The target is the tail component of a prophage from Enterobacteriaceae.

Target sequence: MVFRAGEQEQTPPEGFESSGSETVLGTEVKYDTPITRAITSANIDRLRFTFGVQALVETTSKGDRNPSEVRLLVQIQRNGGWVTEKDITIKGKTTSQYLASVVVGNLPPRPFNIRMRRMTPDSTTDQLQNKTLWSSYTEIIDVKQCYPNTALGRRAGGLGAVRQPAGEP

Starting nanobody, numbered sequentially along the chain: QVQLQESGGGLVQAGGSLRLSCAGSGRISSLLSVAWFRQAPGKEREFVSSIAIRGGGTVYRDSVKGRFTIARDNAANAVYLQMNSLKPEDTAVYYCAAEYYRTPDTYWGQGTQVTVSS

In silico complex, binder last:
Amino acid sequence: MVFRAGEQEQTPPEGFESSGSETVLGTEVKYDTPITRAITSANIDRLRFTFGVQALVETTSKGDRNPSEVRLLVQIQRNGGWVTEKDITIKGKTTSQYLASVVVGNLPPRPFNIRMRRMTPDSTTDQLQNKTLWSSYTEIIDVKQCYPNTALGRRAGGLGAVRQPAGEP
Amino acid sequence: QVQLQESGGGLVQAGGSLRLSCAGSGRISSLLSVAWFRQAPGKEREFVSSIAIRGGGTVYRDSVKGRFTIARDNAANAVYLQMNSLKPEDTAVYYCAAEYYRTPDTYWGQGTQVTVSS
Repeated sequence: MVFRAGEQEQTPPEGFESSGSETVLGTEVKYDTPITRAITSANIDRLRFTFGVQALVETTSKGDRNPSEVRLLVQIQRNGGWVTEKDITIKGKTTSQYLASVVVGNLPPRPFNIRMRRMTPDSTTDQLQNKTLWSSYTEIIDVKQCYPNTALGRRAGGLGAVRQPAGEP
Repeated sequence: QVQLQESGGGLVQAGGSLRLSCAGSGRISSLLSVAWFRQAPGKEREFVSSIAIRGGGTVYRDSVKGRFTIARDNAANAVYLQMNSLKPEDTAVYYCAAEYYRTPDTYWGQGTQVTVSS
């Protein structure tokens, strides 16, 4: 079987994507502490933000487990203001990790700043698990691969186009 | 509900200095960030500088880096912008803007005119 999409393994579609450079953060995004990073790399076309929860559940005093939700903003500093590129609500019930990603393009000239901001107050109890993390960001260079008349060529195969965390359409 | 007031604008010769101040109806300590923007006639509003109220991290537009300093003045319950080595191209209405934790909205002041003559 020649199957390389997410069902068997997370491989990029052939001939579609470009290379990506991932910067791992693993940083909790708290309500009062937006996380900011500077982007200085030239020649990138898009950014992927990878984020999520380790758990999302509220346990009542009776032991019932209820769904919960958290809201995050993905922001880019443009012409002096923080512009919300994605306004994300993670909603559901899980006791295991859930990661999702979004991709933003039309990037401003370098250097510029990116930010994740949490809009949901932090839980103050062990009964409500809703911590959010900024797992990583990926700098994506879109390059069409063209191999005319050569026996050797490399097709660009960034992993981002095939990476589909649960919950991302 | 949130009201911001800028002060300190005026007319100054090139090479001179001005200090702008931004004060709010509430405590500055309750804000996420404060920023300065400016708008010259016929142009879009542009970012000048910002400060994160917690932690004190600052950001500057490249064209003002080294000339302008943003800082929090806790005693005055304000944020100021010290503008040195002013150039005619710094002429604009300067606006204070604030971010709060509970809303994605930005709250703007009324603006103060800065005019730099050559």

All structures and outcomes here are computed predictions, not laboratory measurements.

## Round 1: E99R and T103L

Both replacements fall in the binder's CDR3, where Glu99 forms salt bridges with target Arg115 and Arg117, and Thr103 makes a backbone hydrogen bond to Arg117. The pair is predicted to make a far looser binder, so the starting design remains the current lead. The variant cannot be placed reliably on the target. Repulsion between Arg99 and the two target arginines is a likely cause, although Leu103 may contribute.

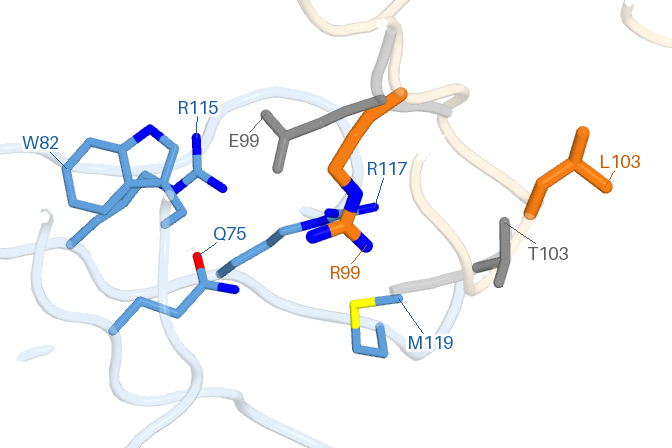
E99R and T103L overlaid on the lead's pose, with old side chains gray, new ones orange and target residues, including Arg115 and Arg117, blue. Here and below, any dashes link polar atoms that lie close in one sampled model; the description keeps to bonds found in a majority of the models.

## Round 2: V59I and T103P

Binder Val59, in CDR2, has no consistent target contact, whereas Thr103 bonds to target Arg117. The computed verdict is strongly unfavorable, and the lead stands. No dependable binding geometry emerges. Proline restricts the backbone and lacks an amide hydrogen, so it may disrupt the loop's hydrogen bonding.

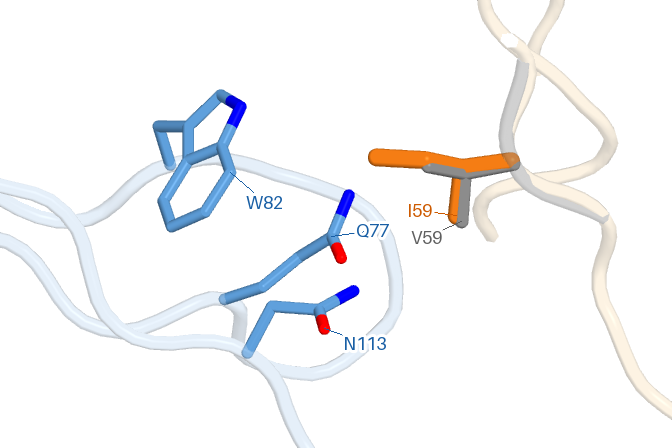
V59I overlaid on the lead's pose, with target Gln77, Trp82 and Asn113.

## Round 3: L32W and T103V

Leu32, in CDR1, rests against target Pro34 and Arg117, the arginine that binder Thr103 also engages. These replacements greatly hurt predicted binding and are discarded. The new contacts are uncertain. Tryptophan may be too bulky here, but its effect cannot be separated from valine's.

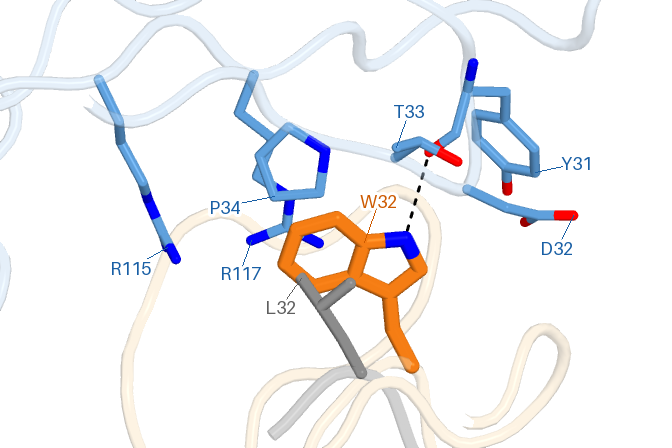
L32W with target Asp32, Pro34 and Arg117.

## Round 4: Y101T and P104F

In CDR3, Tyr101 lies against target Tyr31 and Asp32 and makes a backbone hydrogen bond to Arg117. Binder Pro104 grazes target Arg71, Leu73, Arg117 and Met119. The pair appears to impair modelled binding severely and is dropped. No clear complex forms in the prediction, perhaps because an aromatic surface and a loop-stiffening proline disappear together.

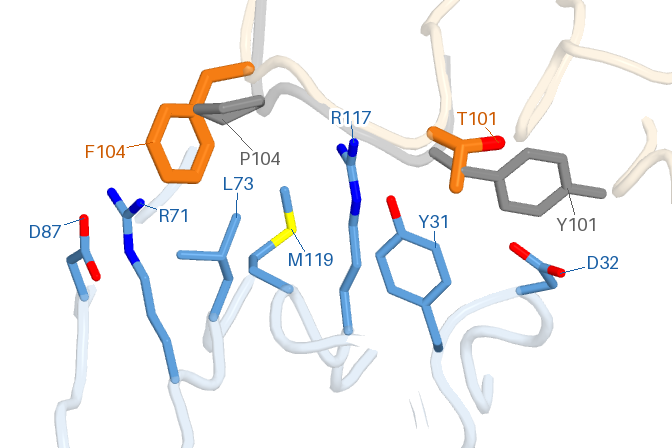
Y101T and P104F with target Tyr31, Asp32, Leu73 and Arg117.

## Round 5: L32S and R102L

Binder Leu32 contacts target Pro34 and Arg117, while Arg102 in CDR3 brushes target Tyr31 and Met119. Against this target, the predicted effect is very unfavorable, leaving the lead unchanged. The variant's placement is unresolved. Small, polar serine probably cannot supply leucine's packing.

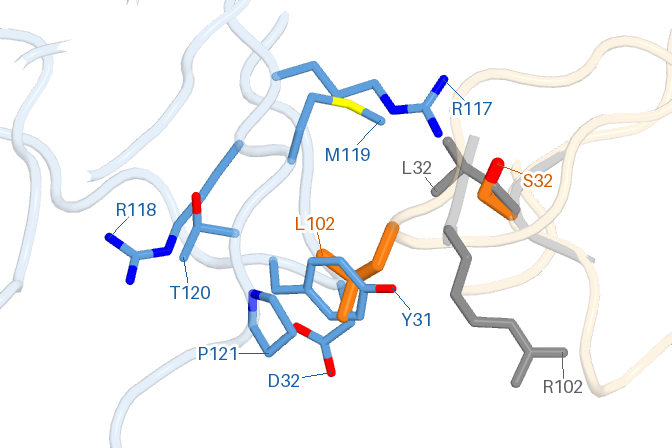
L32S and R102L overlaid on the lead's pose, with target Tyr31, Arg117 and Met119.

## Round 6: E99D and Y101R

Binder Glu99 pairs with target Arg115 and Arg117, and binder Tyr101 meets target Tyr31, Asp32 and Arg117. The variant is expected to bind far more loosely than the current lead and is set aside. Its contacts cannot be assigned. Aspartate keeps the charge but may not reach far enough, while Arg101 brings positive charge near the target arginines.

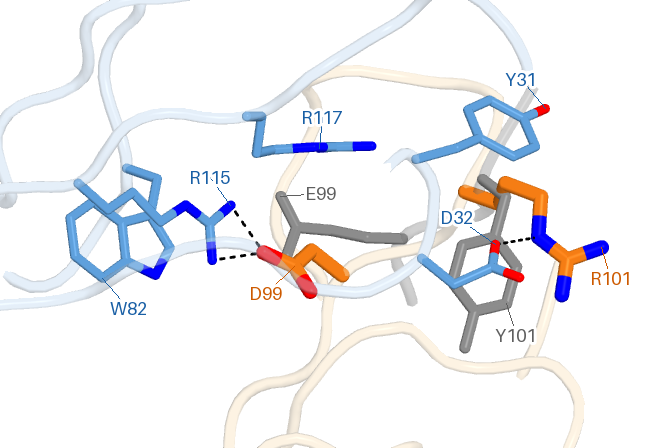
E99D and Y101R with target Tyr31, Asp32, Arg115 and Arg117.

## Round 7: R54Q and E99A

Arg54, in CDR2, forms a salt bridge with target Asp32, complementing binder Glu99's bridges to the target arginines. The predicted verdict is heavily unfavorable, and neither replacement is kept. There is no trustworthy pose to inspect, but neutralizing both residues removes the charges behind these bridges, a plausible explanation.

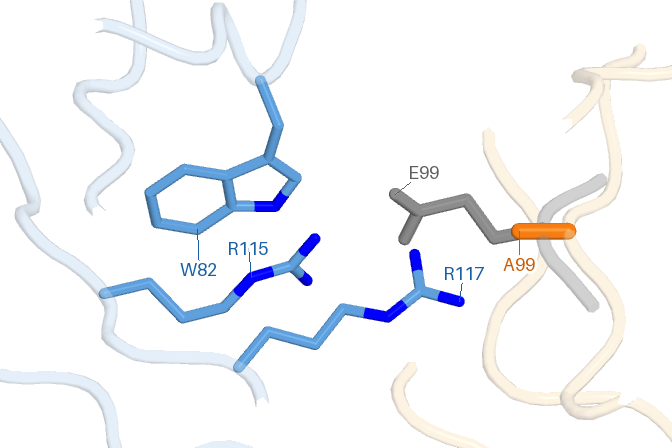
E99A overlaid on the lead's pose, with target Trp82, Arg115 and Arg117.

## Round 8: L32M and P104M

Methionine replaces binder Leu32, which sits against target Pro34 and Arg117, and binder Pro104, which skims the surface around target Leu73. The pair hurts computed binding, so the lead holds. The bound arrangement is uncertain. Methionine preserves nonpolar character, but its flexibility may make both loops costlier to order.

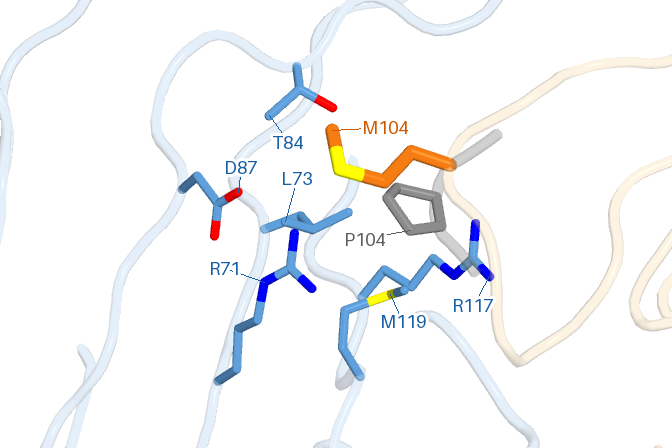
P104M with target Arg71, Leu73, Arg117 and Met119.

## Round 9: L32R and P104K

The same binder residues, both within reach of target Arg117, now become positively charged. This appears to impair predicted binding sharply, and the pair is rejected. Again no reliable pose results. The loss exceeds that with methionines, consistent with repulsion from an arginine-rich surface.

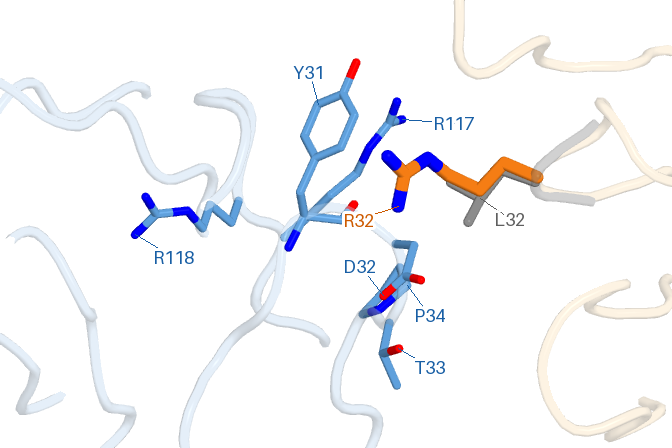
L32R overlaid on the lead's pose, with target Asp32, Pro34 and Arg117.

## Round 10: T103V and P104S

These CDR3 neighbors supply, respectively, a backbone hydrogen bond to target Arg117 and light contacts around target Leu73. The modelled effect on binding is unfavorable, and the lead is retained. The new contacts cannot be established. Losing proline may loosen the loop, and valine lacks threonine's hydroxyl.

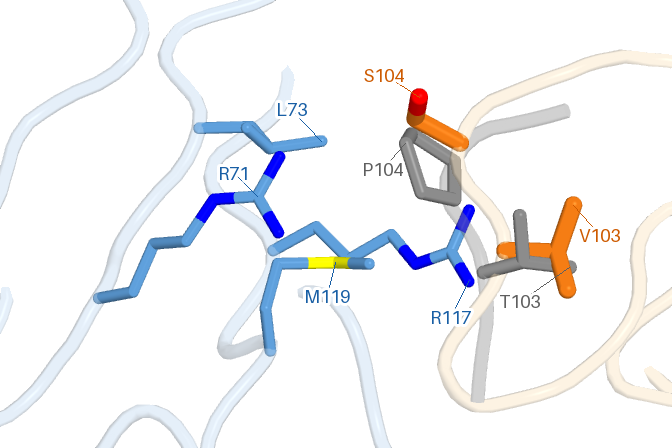
T103V and P104S with target Arg71, Leu73, Arg117 and Met119.

## Round 11: G55T and T103S

Gly55, in CDR2, has no persistent target contact, and binder Thr103 makes its backbone bond to target Arg117. Together the replacements are predicted to make a tighter binder, which becomes the current lead. Ser103 keeps the bond and Thr55 gains no stable contact, so the contacts do not explain the improvement or show which replacement supplies it.

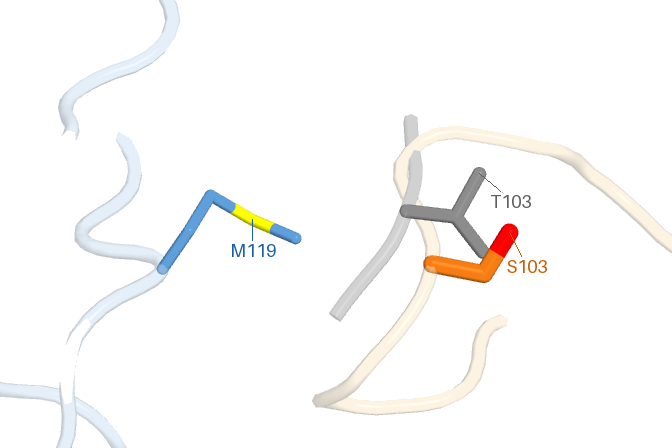
T103S with target Met119, the earlier binder overlaid on the variant's pose.

## Round 12: R102N and S103R

Binder Arg102 lightly touches target Tyr31, Arg117 and Met119, while binder Ser103 holds the backbone bond to Arg117. The computed verdict is unfavorable, so the round 11 design stays. Asn102 makes the same light contacts and Arg103 keeps the bond, leaving the loss unexplained by contacts. Position 103 may simply prefer a small polar side chain.

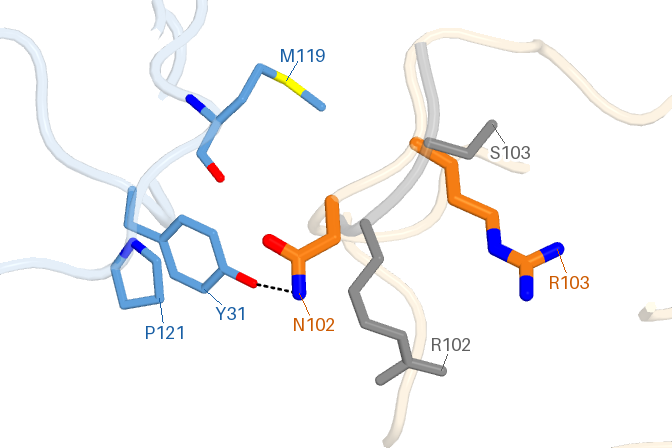
R102N and S103R with target Tyr31, Met119 and Pro121.

## Round 13: L32F and R102G

Binder Leu32 leans on target Pro34 and Arg117, and binder Arg102 makes only glancing contacts. The replacements help predicted binding, and both enter the current lead.

Phe32 keeps leucine's partners and adds target Asp32. Gly102 grazes target Arg71, Arg117 and Met119, and binder Tyr101 gains a hydrogen bond to target Asp32. The flat ring may cover this surface better, while glycine may ease charge repulsion or let its neighbor shift. Neither can be credited alone.

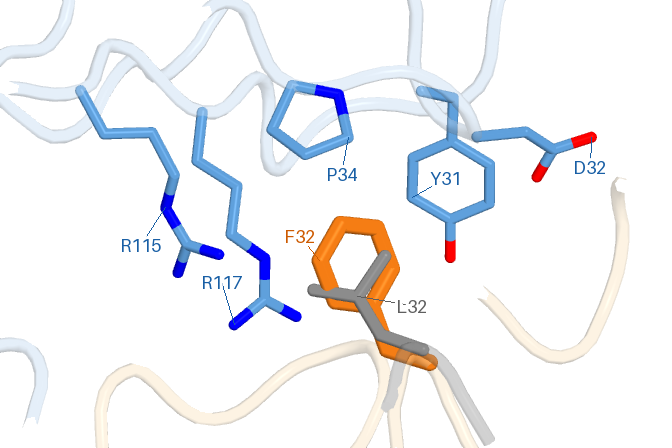
L32F with target Asp32, Pro34 and Arg117.

## Round 14: F32Y and E99W

Binder Phe32 covers target Asp32, Pro34 and Arg117, while binder Glu99 bridges target Arg115 and Arg117. The predicted effect is strongly unfavorable, and the lead is unchanged. The variant finds no convincing position. Tryptophan cannot replace the salt bridges, and tyrosine's hydroxyl may be hard to accommodate.

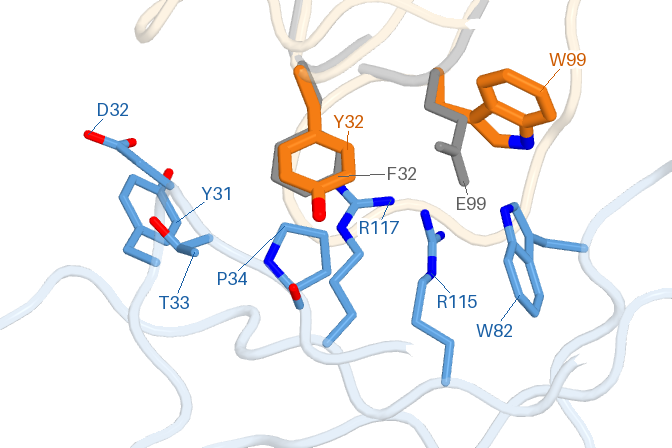
F32Y and E99W overlaid on the lead's pose, with target Pro34, Arg115 and Arg117.

## Round 15: R54F and E99T

Binder Arg54 both packs against and forms a salt bridge with target Asp32, and binder Glu99 pairs with the two target arginines. The replacements are expected to make a much looser binder and are not kept. Its geometry is unresolved. As in round 7, lost charge pairing is the likely reason.

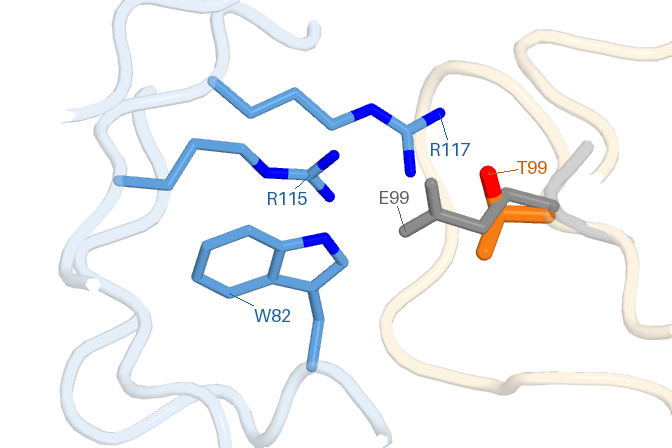
E99T overlaid on the lead's pose, with target Trp82, Arg115 and Arg117.

## Round 16: F32S and Y101N

Binder Phe32 lies over target Asp32, Pro34 and Arg117. Binder Tyr101 rests on target Tyr31 and hydrogen bonds to Asp32. The modelled verdict is very unfavorable, so both aromatic residues stay. No contacts can be read reliably, but two small polar side chains probably leave too little packing surface.

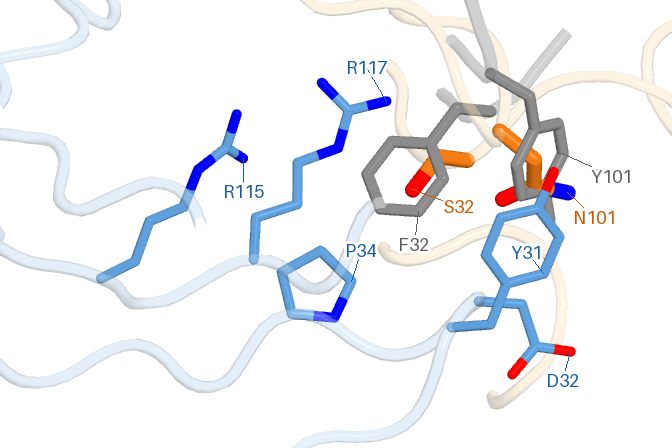
F32S and Y101N with target Tyr31, Asp32, Pro34 and Arg117.

## Round 17: S33E and A52L

Neither Ser33 in CDR1 nor Ala52 in CDR2 consistently touches the target. Replacing them helps computed binding, and the variant becomes the current lead. Binder Glu33 forms a salt bridge with target Arg115, and binder Leu52 settles against target Pro34. The longer side chains seem to reach chemically suitable partners, although their separate contributions are unknown.

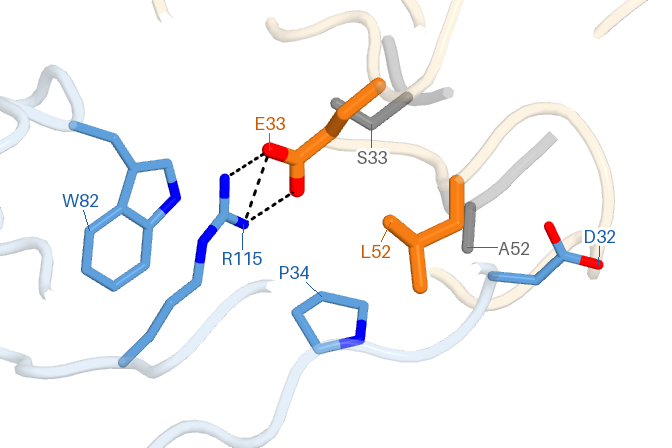
S33E and A52L with target Pro34, Trp82 and Arg115.

## Round 18: R54W and P104F

In the current lead, Arg54 packs and pairs with target Asp32, and Pro104 sits against target Leu73. The replacements appear to impair predicted binding greatly and are discarded. The variant has no well-defined pose. Tryptophan forfeits a salt bridge, while phenylalanine may crowd the target or reshape CDR3.

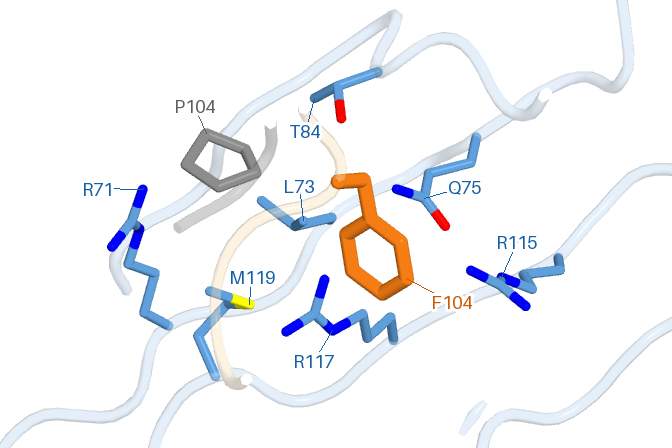
P104F overlaid on the lead's pose, with target Arg71, Leu73 and Met119.

## What the predictions favor

The best design is that of round 17, which carries L32F, S33E, A52L, G55T, R102G and T103S. It is predicted to bind far better than the starting nanobody, and its interface is modelled with confidence.

Final sequence: QVQLQESGGGLVQAGGSLRLSCAGSGRISSLFEVAWFRQAPGKEREFVSSILIRTGGTVYRDSVKGRFTIARDNAANAVYLQMNSLKPEDTAVYYCAAEYYGSPDTYWGQGTQVTVSS

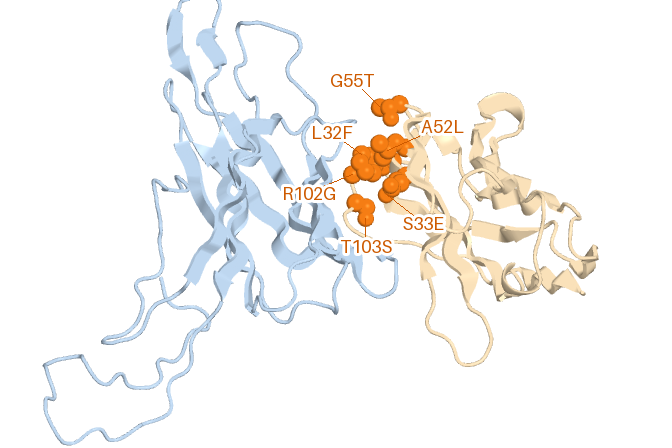
The whole final complex, with the target pale blue, the binder pale orange and side chains that differ from the start as orange spheres.

Because replacements come in pairs, preferences at single positions are inferences. The predictions favor complementary charges: glutamates at binder positions 99 and 33 facing the target's Arg115 and Arg117 patch, and arginine at 54 facing target Asp32.

Around the target loop from Tyr31 to Pro34, they favor aromatic and nonpolar packing from binder Phe32, Leu52 and Tyr101. Binder Thr55 also touches target Asp32 in the final complex, and framework Phe37 rests on target Gly80 and Gly81. CDR3 fares best with a small polar residue at 103, proline at 104 against target Leu73, and backbone hydrogen bonds linking binder Tyr100 and Ser103 to target Arg117. Position 102 can do without a side chain.

The predictions disfavor shortening, neutralizing or reversing the charge of binder Glu99, giving up Arg54, Tyr101 or Pro104, and adding positive charge near the target arginines. Bulk alone does not appear sufficient at binder position 32, where only phenylalanine, among the replacements tried, is part of a predicted improvement.